Docking protein 1 is an adaptor protein of intracellular signalling. The site considered here, on what may be a single domain of it, comprises a β-strand, a nearby helix and the surrounding loops. The binder was a minibinder of 76 residues.

Target sequence: PLGSQFWVTVQRTEAAERCGLHGSYVLRVEAERLTLLTVGAQSQILEPLLSWPYTLLRRYGRDKVMFSFEAGRRCPSGPGTFTFQTAQGNDIFQAVETAIHRQKAQG

Starting binder sequence: EEEIEGFNMVFLSDPDDFESDLETSKNEFLNLLKERGYDASKYTLKVEYSIDDNSDDFYDEDGDYVEYRFHWYIVR

Backbone model:
Amino acid sequence: PLGSQFWVTVQRTEAAERCGLHGSYVLRVEAERLTLLTVGAQSQILEPLLSWPYTLLRRYGRDKVMFSFEAGRRCPSGPGTFTFQTAQGNDIFQAVETAIHRQKAQG
Amino acid sequence: EEEIEGFNMVFLSDPDDFESDLETSKNEFLNLLKERGYDASKYTLKVEYSIDDNSDDFYDEDGDYVEYRFHWYIVR
């Protein structure tokens, strides 16, 4: 379950607002899913908030200042676009590509 | 191995008509390009695609899973 982790800031989209997401989070690129985590107020450890299996994403991509994906209807978050402000968009994109390639190779 | 200028998006489509899915993903990409403030006249638009036909989890009428993957990007 350990994967690359990135500080990101959630951009306001209808989906993000529906999920109550505001401000900064950790986005973790796991073997089979993306996971958004927050820091527990008392524990100061990362706590999972939402996950998106790669098989349920409709699209994903990046530019110089963001990484974004569209969650499909069956995602726990519900459908819609989640966009994260970050200077590491390409790093996230490459990590997702690597994870998906590895997942498909295993079957 | 073309140099991808600043913006790219991968689209995954359900089994459907290839030409329709390609055109849909193109239009979505162009809308996103505009939203992000890119001037399309300064870039060349490219697409690469692949087909995943080796899965038992989702089947078309013939028993084959088909997933179209369109990777749209811009280059200088």

All structures and outcomes were computed rather than measured, each effect reflecting how a model judged the predicted interface. Every round made substitutions in the best binder so far, called the reference, and was compared with it.

At the start, the binder's first strand paired with the target's strand, with Asn8, Val10 and Leu12 making backbone hydrogen bonds to target Arg62, Tyr60 and Arg58, respectively. The binder's helix and other strands added salt bridges on either side.

The first round changed Phe11 to Ile, Asp52 to Glu and Arg69 to Gln, and came out far behind in the prediction. Binder Phe11 had rested against target Arg59, while Asp52 and Arg69 had formed salt bridges with target Lys104 and Glu97. The variant could not be placed reliably, so its contacts were unknown, although a neutral glutamine could not have kept arginine's charge pairing.

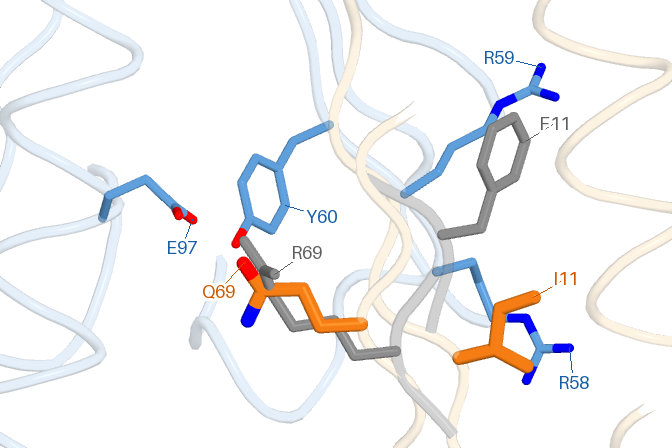
Arg69 to Gln and Phe11 to Ile, overlaid on the earlier pose, with old side chains gray, new ones orange and target Arg58, Arg59, Tyr60 and Glu97 blue. Throughout, dashed lines are the polar contacts of just the one model drawn; only those that persist from model to model count as bonds in the text.

Met9 to Leu, Asp52 to Glu and Glu67 to Asp also left the design far behind, with no dependable placement. Binder Met9 had lain along target Arg59, Tyr60 and Gly61, where branched leucine may have fitted differently. The other two substitutions kept their charges but altered their reach near target Lys104.

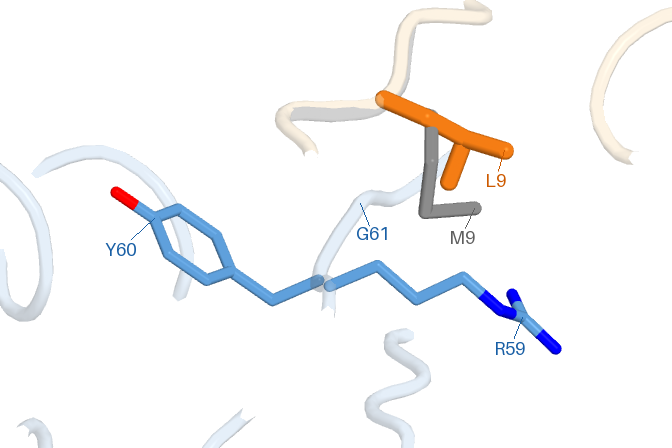
Met9 to Leu beside target Arg59, Tyr60 and Gly61.

With Glu28 to Pro, Leu32 to Ile and Arg69 to Gln, the prediction fell far behind and the binding mode was uncertain. Binder Glu28 and Arg69 had supplied salt bridges to target Arg59 and Glu97, whereas Leu32 only grazed Arg59. Both charges were removed, and proline, lacking a backbone amide hydrogen, may also have disturbed the binder's helix.

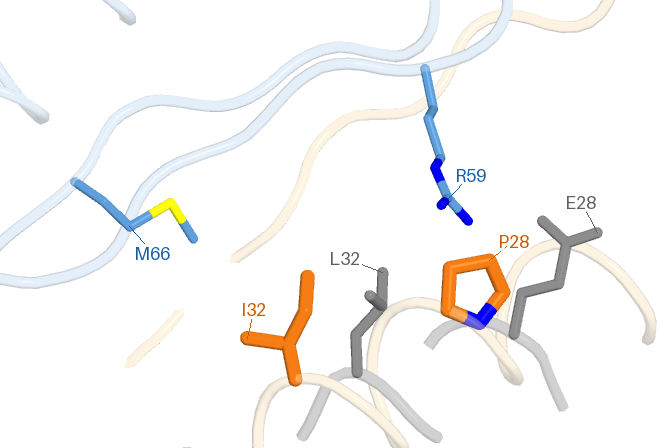
Glu28 to Pro and Leu32 to Ile, overlaid on the earlier pose, near target Arg59 and Met66.

The next round combined Met9 to Gln, Val10 to Ile and Arg36 to Gln, and finished far behind. No trustworthy arrangement emerged. Binder Val10 had sat against target Tyr60 and Phe93, and Arg36 had paired with target Asp63 while touching Met66. Extra bulk at the aromatic patch, the lost charge or the more polar residue 9 could each have contributed.

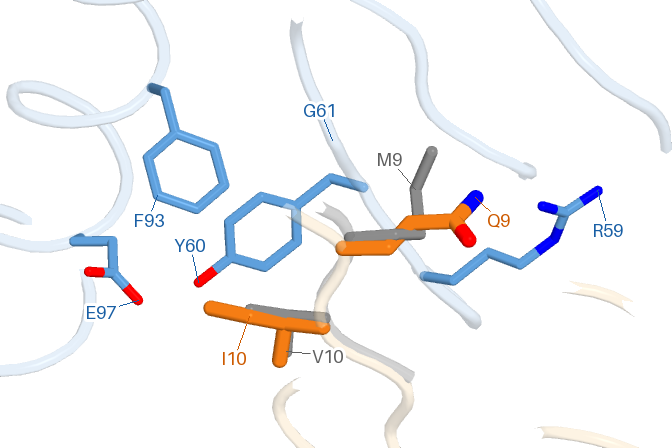
Val10 to Ile and Met9 to Gln beside target Arg59, Tyr60, Gly61, Phe93 and Glu97.

Glu28 to Gln, Leu32 to Val and Arg36 to Lys, all in the binder's helix, came out far behind, again without a settled position. Glutamine removed the charge facing target Arg59, and valine favors helices less than leucine does. Lysine kept a positive charge for target Asp63, but lacked arginine's broad hydrogen-bonding head.

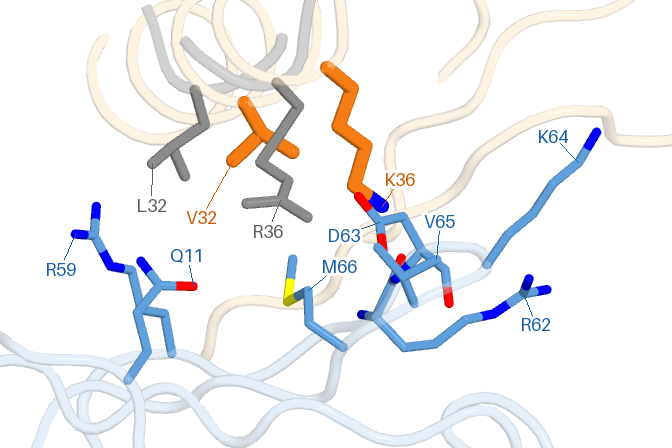
Arg36 to Lys and Leu32 to Val, overlaid on the earlier pose, near target Arg59, Asp63 and Met66.

Changing Glu5 to Pro, Asp52 to Glu and Arg69 to Phe put the variant far behind in the prediction, its placement unresolved. Binder Glu5 had only brushed target Lys64, but proline suits strands poorly. Phenylalanine offered target Glu97 no countercharge in place of the arginine.

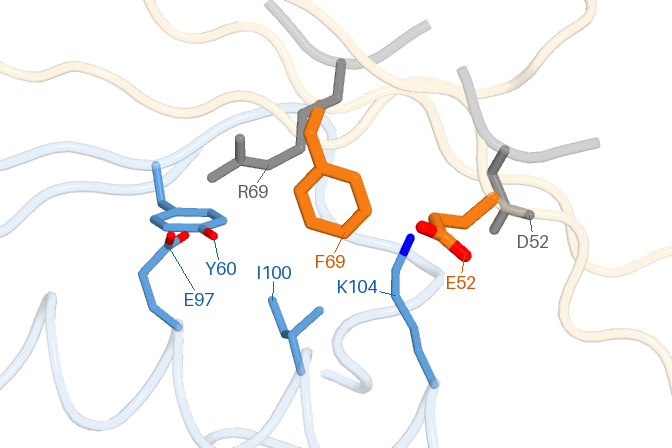
Arg69 to Phe and Asp52 to Glu near target Tyr60, Glu97, Ile100 and Lys104.

Phe7 to Tyr, Asn8 to Ser and Met9 to Thr, consecutive in the binder's first strand, came out ahead in the prediction and gave a new reference. Binder residue 7 moved from target Asp63 to Met66. Ser8 kept both kinds of hydrogen bond to target Arg62 and also nestled against it. Where methionine had offered only packing, Thr9 hydrogen-bonded to target Arg59 and the backbone of Tyr60. Small hydroxyl-bearing side chains plausibly suited this close strand pairing, though no one substitution could be credited.

The binder also shifted as a whole. Its Leu12 gained packing with target Arg58, and its Phe58 with target Tyr54 and Thr55. Binder Arg36 left target Met66, and binder Asp52 lost its bridge to target Lys104.

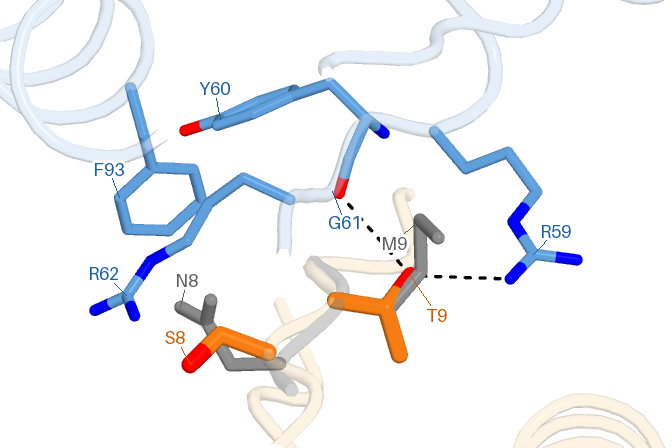
Asn8 to Ser and Met9 to Thr with target Arg59, Tyr60, Gly61, Arg62 and Phe93.

A variant with Gly6 to Pro, Thr9 to Met and His71 to Arg came out behind this reference. Methionine lay against target Tyr60 and Gly61 but gave up threonine's hydrogen bonds, the likeliest visible cost. Binder residue 6 still only skimmed target Arg62 and Asp63, and residue 71 made no lasting contact in either form.

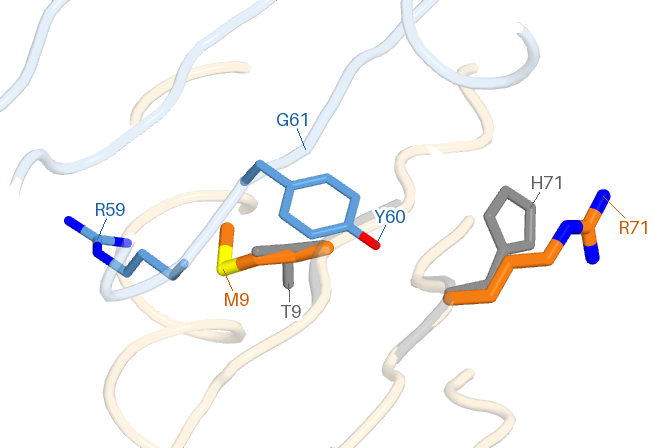
Thr9 to Met and His71 to Arg, with target Arg59, Tyr60 and Gly61.

Glu5 to Tyr, Thr24 to Glu and Leu32 to Trp moved the design ahead in the prediction, and it became the reference. All three positions had been only marginally in contact. Now binder Tyr5 lay against target Asp63 and hydrogen-bonded to it, Glu24 formed a salt bridge with target Arg59, and the broad ring of Trp32 covered target Met66 and Thr83.

Binder Tyr7, Leu12 and Glu28 also gained packing with target Arg62, Leu57 and Arg59, respectively. The added contacts apparently outweighed Glu24's nearness to the like-charged target Glu70, the loss of Thr9's bond to target Arg59, and Phe58's departure from target Tyr54 and Thr55.

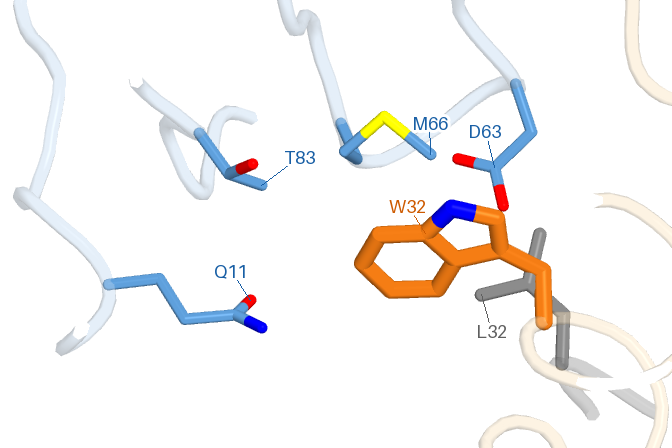
Leu32 to Trp with target Gln11, Asp63, Met66 and Thr83.

Val10 to Asp, Arg36 to Leu and Tyr59 to Asn came out far behind, and no credible complex was predicted. The substitutions put a charge where valine had met target Tyr60 and Phe93, and removed the partner of target Asp63. They also took away a ring in the binder's loop that had leaned on target Tyr54 and Thr55.

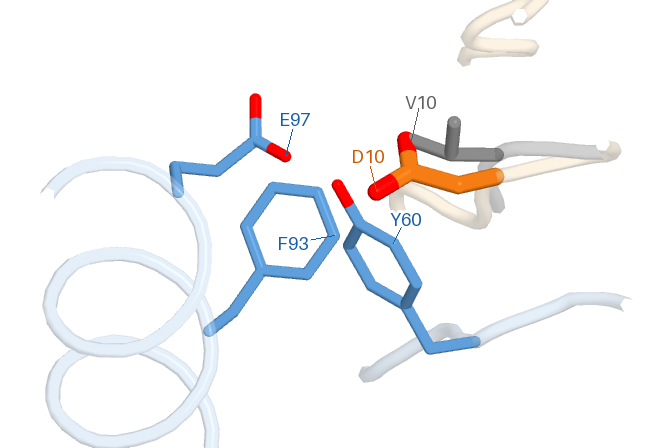
Val10 to Asp, overlaid on the earlier pose, beside target Tyr60, Phe93 and Glu97.

Val10 to Asp, this time with Phe58 to Asp and Glu67 to Lys, fell behind in the prediction. Binder Asp10 kept the strand pairing and aromatic contacts and added a hydrogen bond to target Tyr60, but sat close to the negative target Glu97. Binder residue 58 lost its packing on target Gln103 and Lys104, and reversing the charge at 67 broke a salt bridge to that lysine. Since this variant remained docked, Asp10 alone seemed insufficient to explain the previous round.

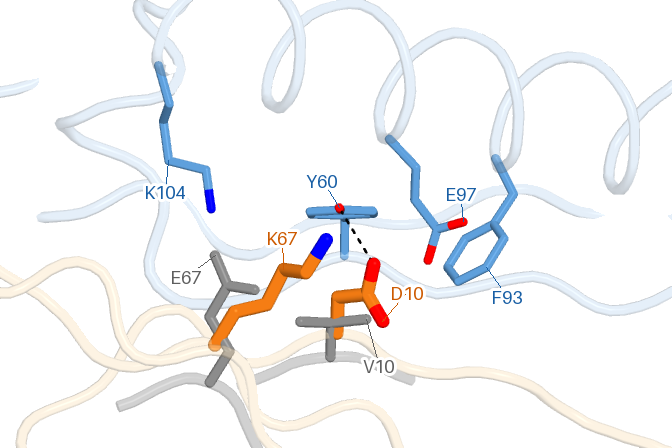
Val10 to Asp and Glu67 to Lys with target Tyr60, Phe93, Glu97 and Lys104.

The prediction placed Glu28 to Asp, Trp32 to Asp and Arg69 to Ala far behind. The shorter binder Asp28 still bridged to target Arg59 but no longer lay against it. Asp32 exchanged tryptophan's packing for probable repulsion from target Asp63, and Ala69 lost the link to target Glu97. Renewed contacts from binder Asp52 and Phe58 evidently did not compensate.

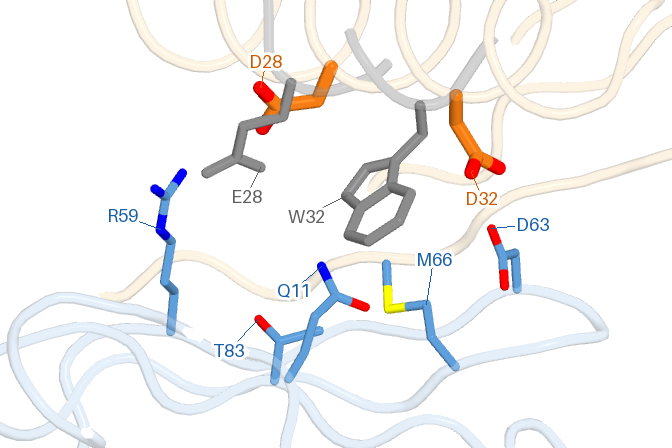
Trp32 to Asp and Glu28 to Asp with target Gln11, Arg59, Asp63, Met66 and Thr83.

Glu28 to Pro, Phe58 to Tyr and Arg69 to Lys likewise came out far behind. Binder Lys69 preserved the bridge to target Glu97, and Tyr58 found packing with target Thr55, Ile100 and Lys104, though its neighbor Tyr59 lost Thr55. Pro28 abandoned target Arg59 altogether and may have bent the binder's helix, making it the most plausible cause.

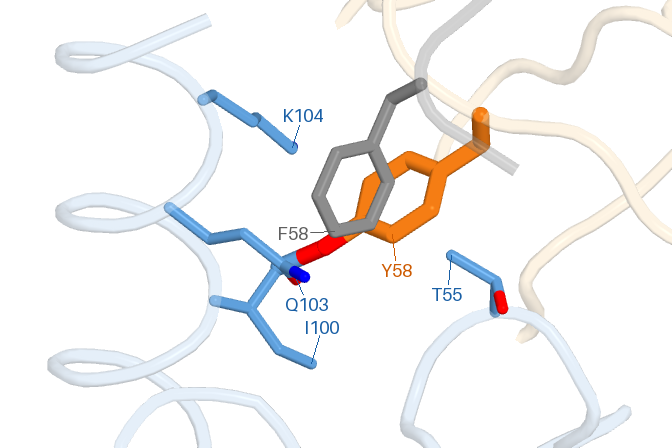
Phe58 to Tyr with target Thr55, Ile100, Gln103 and Lys104.

A round of Tyr7 to Phe, Glu28 to Tyr and Asp52 to Glu ended far behind in the prediction. Binder Phe7 kept tyrosine's contacts and added target Asp63, and Glu52 reached target Lys104. However, Tyr28 traded the salt bridge and packing with target Arg59 for a hydrogen bond to target Ser68, and binder Thr9 lost its bond to the backbone of target Tyr60. These central losses seemed to matter more than the gains.

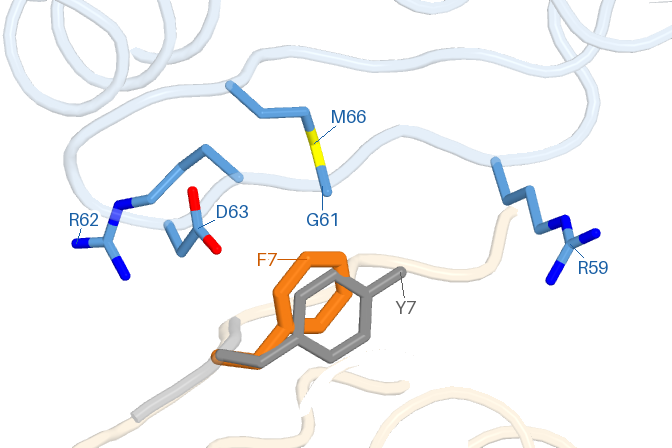
Tyr7 to Phe with target Arg59, Gly61, Arg62, Asp63 and Met66.

Tyr7 to Asp, Phe58 to Val and Asp60 to Ser left the variant far behind. Small, charged Asp7 could not reproduce the ring's packing on target Gly61, Arg62 and Met66. In the binder's loop, Val58 lost target Gln103 and Lys104, and Ser60 lost a faint contact with target Arg74. Binder Thr9, Leu12 and Trp32 also shed contacts, suggesting a wider loosening.

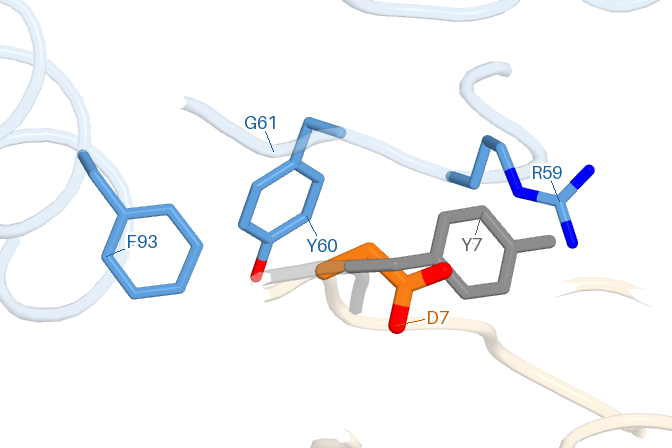
Tyr7 to Asp, with the earlier binder overlaid on the new pose, near target Arg59, Tyr60, Gly61 and Phe93.

Arg36 to Gln, Glu61 to Asp and His71 to Tyr came out far behind in the prediction. None of the new side chains held a contact, and the binder shifted, its Leu12 leaving target Leu57 and its Tyr59 leaving target Thr55. Binder Glu61 and His71 had merely grazed the target, so the loss of Arg36's salt bridge to target Asp63 was the clearest candidate.

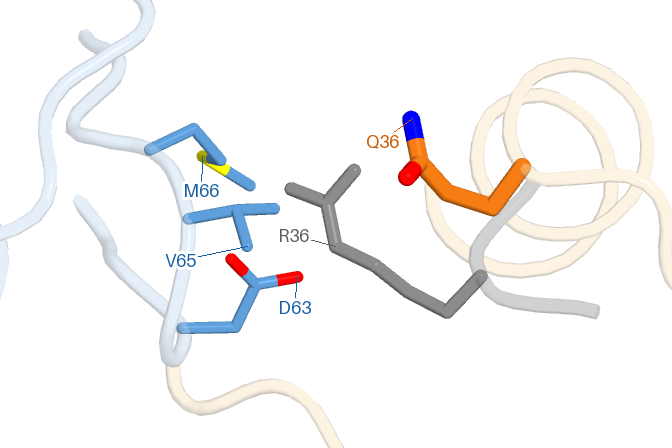
Arg36 to Gln near target Asp63, Val65 and Met66.

With Ser8 to Ile, Thr9 to Met and Asp56 to Gly, the design dropped far behind. Binder Ile8 kept the backbone pairing with target Arg62 and touched target Phe93, but lost serine's additional bond and packing with the arginine. Met9 gave up the bond to target Tyr60's backbone, while residue 56 stayed out of contact. The result again suggested a preference for small polar side chains here.

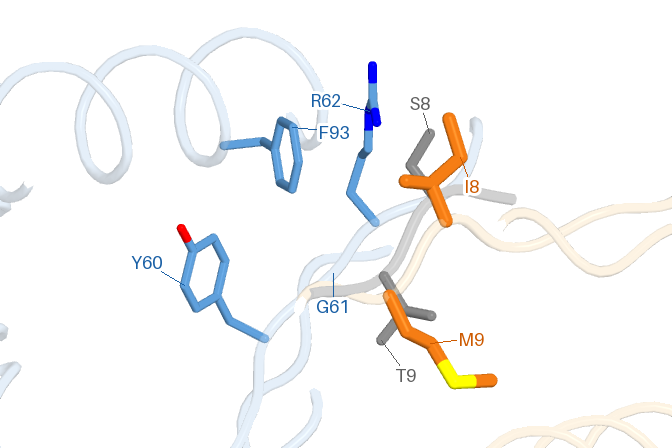
Ser8 to Ile and Thr9 to Met with target Tyr60, Gly61, Arg62 and Phe93.

Tyr5 to Phe, Arg36 to Lys and His71 to Leu came out far behind, with no reliable placement. Binder His71 had hardly met target Arg62, but the other two residues had both engaged target Asp63. Removing the tyrosine hydroxyl and exchanging the arginine may together have weakened that attachment.

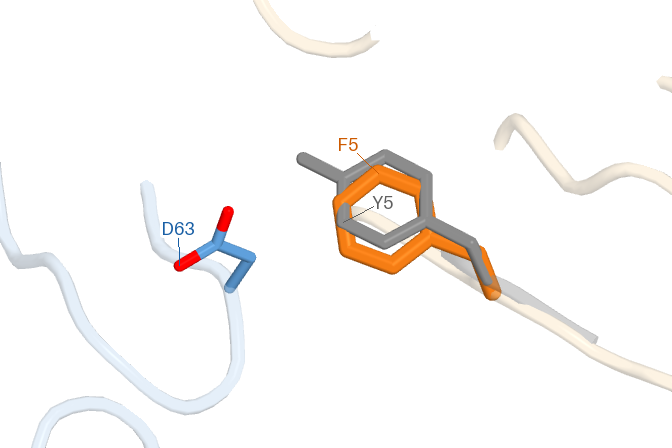
Tyr5 to Phe, overlaid on the earlier pose, beside target Asp63.

The best design was therefore the reference from the ninth round, which carried Glu5 to Tyr, Phe7 to Tyr, Asn8 to Ser, Met9 to Thr, Thr24 to Glu and Leu32 to Trp. It came out far ahead of the start, with a confidently predicted interface.

Final binder sequence: EEEIYGYSTVFLSDPDDFESDLEESKNEFLNWLKERGYDASKYTLKVEYSIDDNSDDFYDEDGDYVEYRFHWYIVR

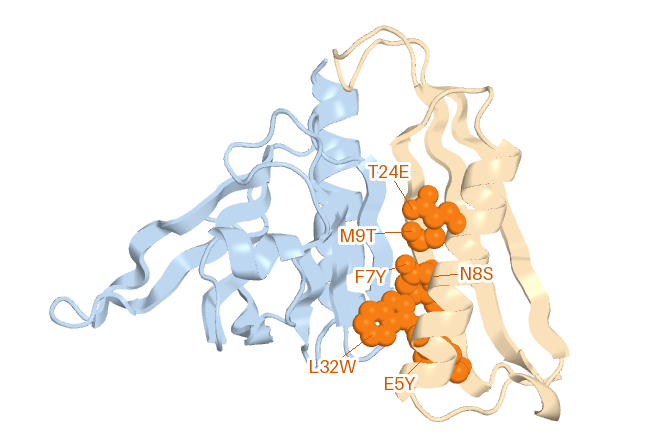
The final complex, with the target pale blue, the binder pale orange and side chains that differ from the start as orange spheres.

Because substitutions always came in groups, preferences at single positions remained inferences. The predictions favored a binder strand paired with target Arg58 through Arg62, with small hydroxyl-bearing residues at binder positions 8 and 9, valine at 10 against target Tyr60 and Phe93, and hydrophobic residues at 11 and 12. Aromatic side chains extended this core: tyrosines at 5 and 7 beside target Asp63 and Met66, tryptophan at 32 over target Met66 and Thr83, and loop rings at 58 and 59 against target Gln103, Lys104, Tyr54 and Thr55.

Around the core, the favored charges were binder glutamates at 24 and 28 for target Arg59, glutamate at 67 for target Lys104, and arginines at 36 and 69 for target Asp63 and Glu97. Every variant that replaced Glu28, Arg36 or Arg69 came out far behind, even when the charge was kept. The predictions also argued against proline in the binder's helix, bulky hydrophobic residues at 8 and 9, small replacements for the contacting rings, and acids at 10 or 32, where the target already presented negative charge.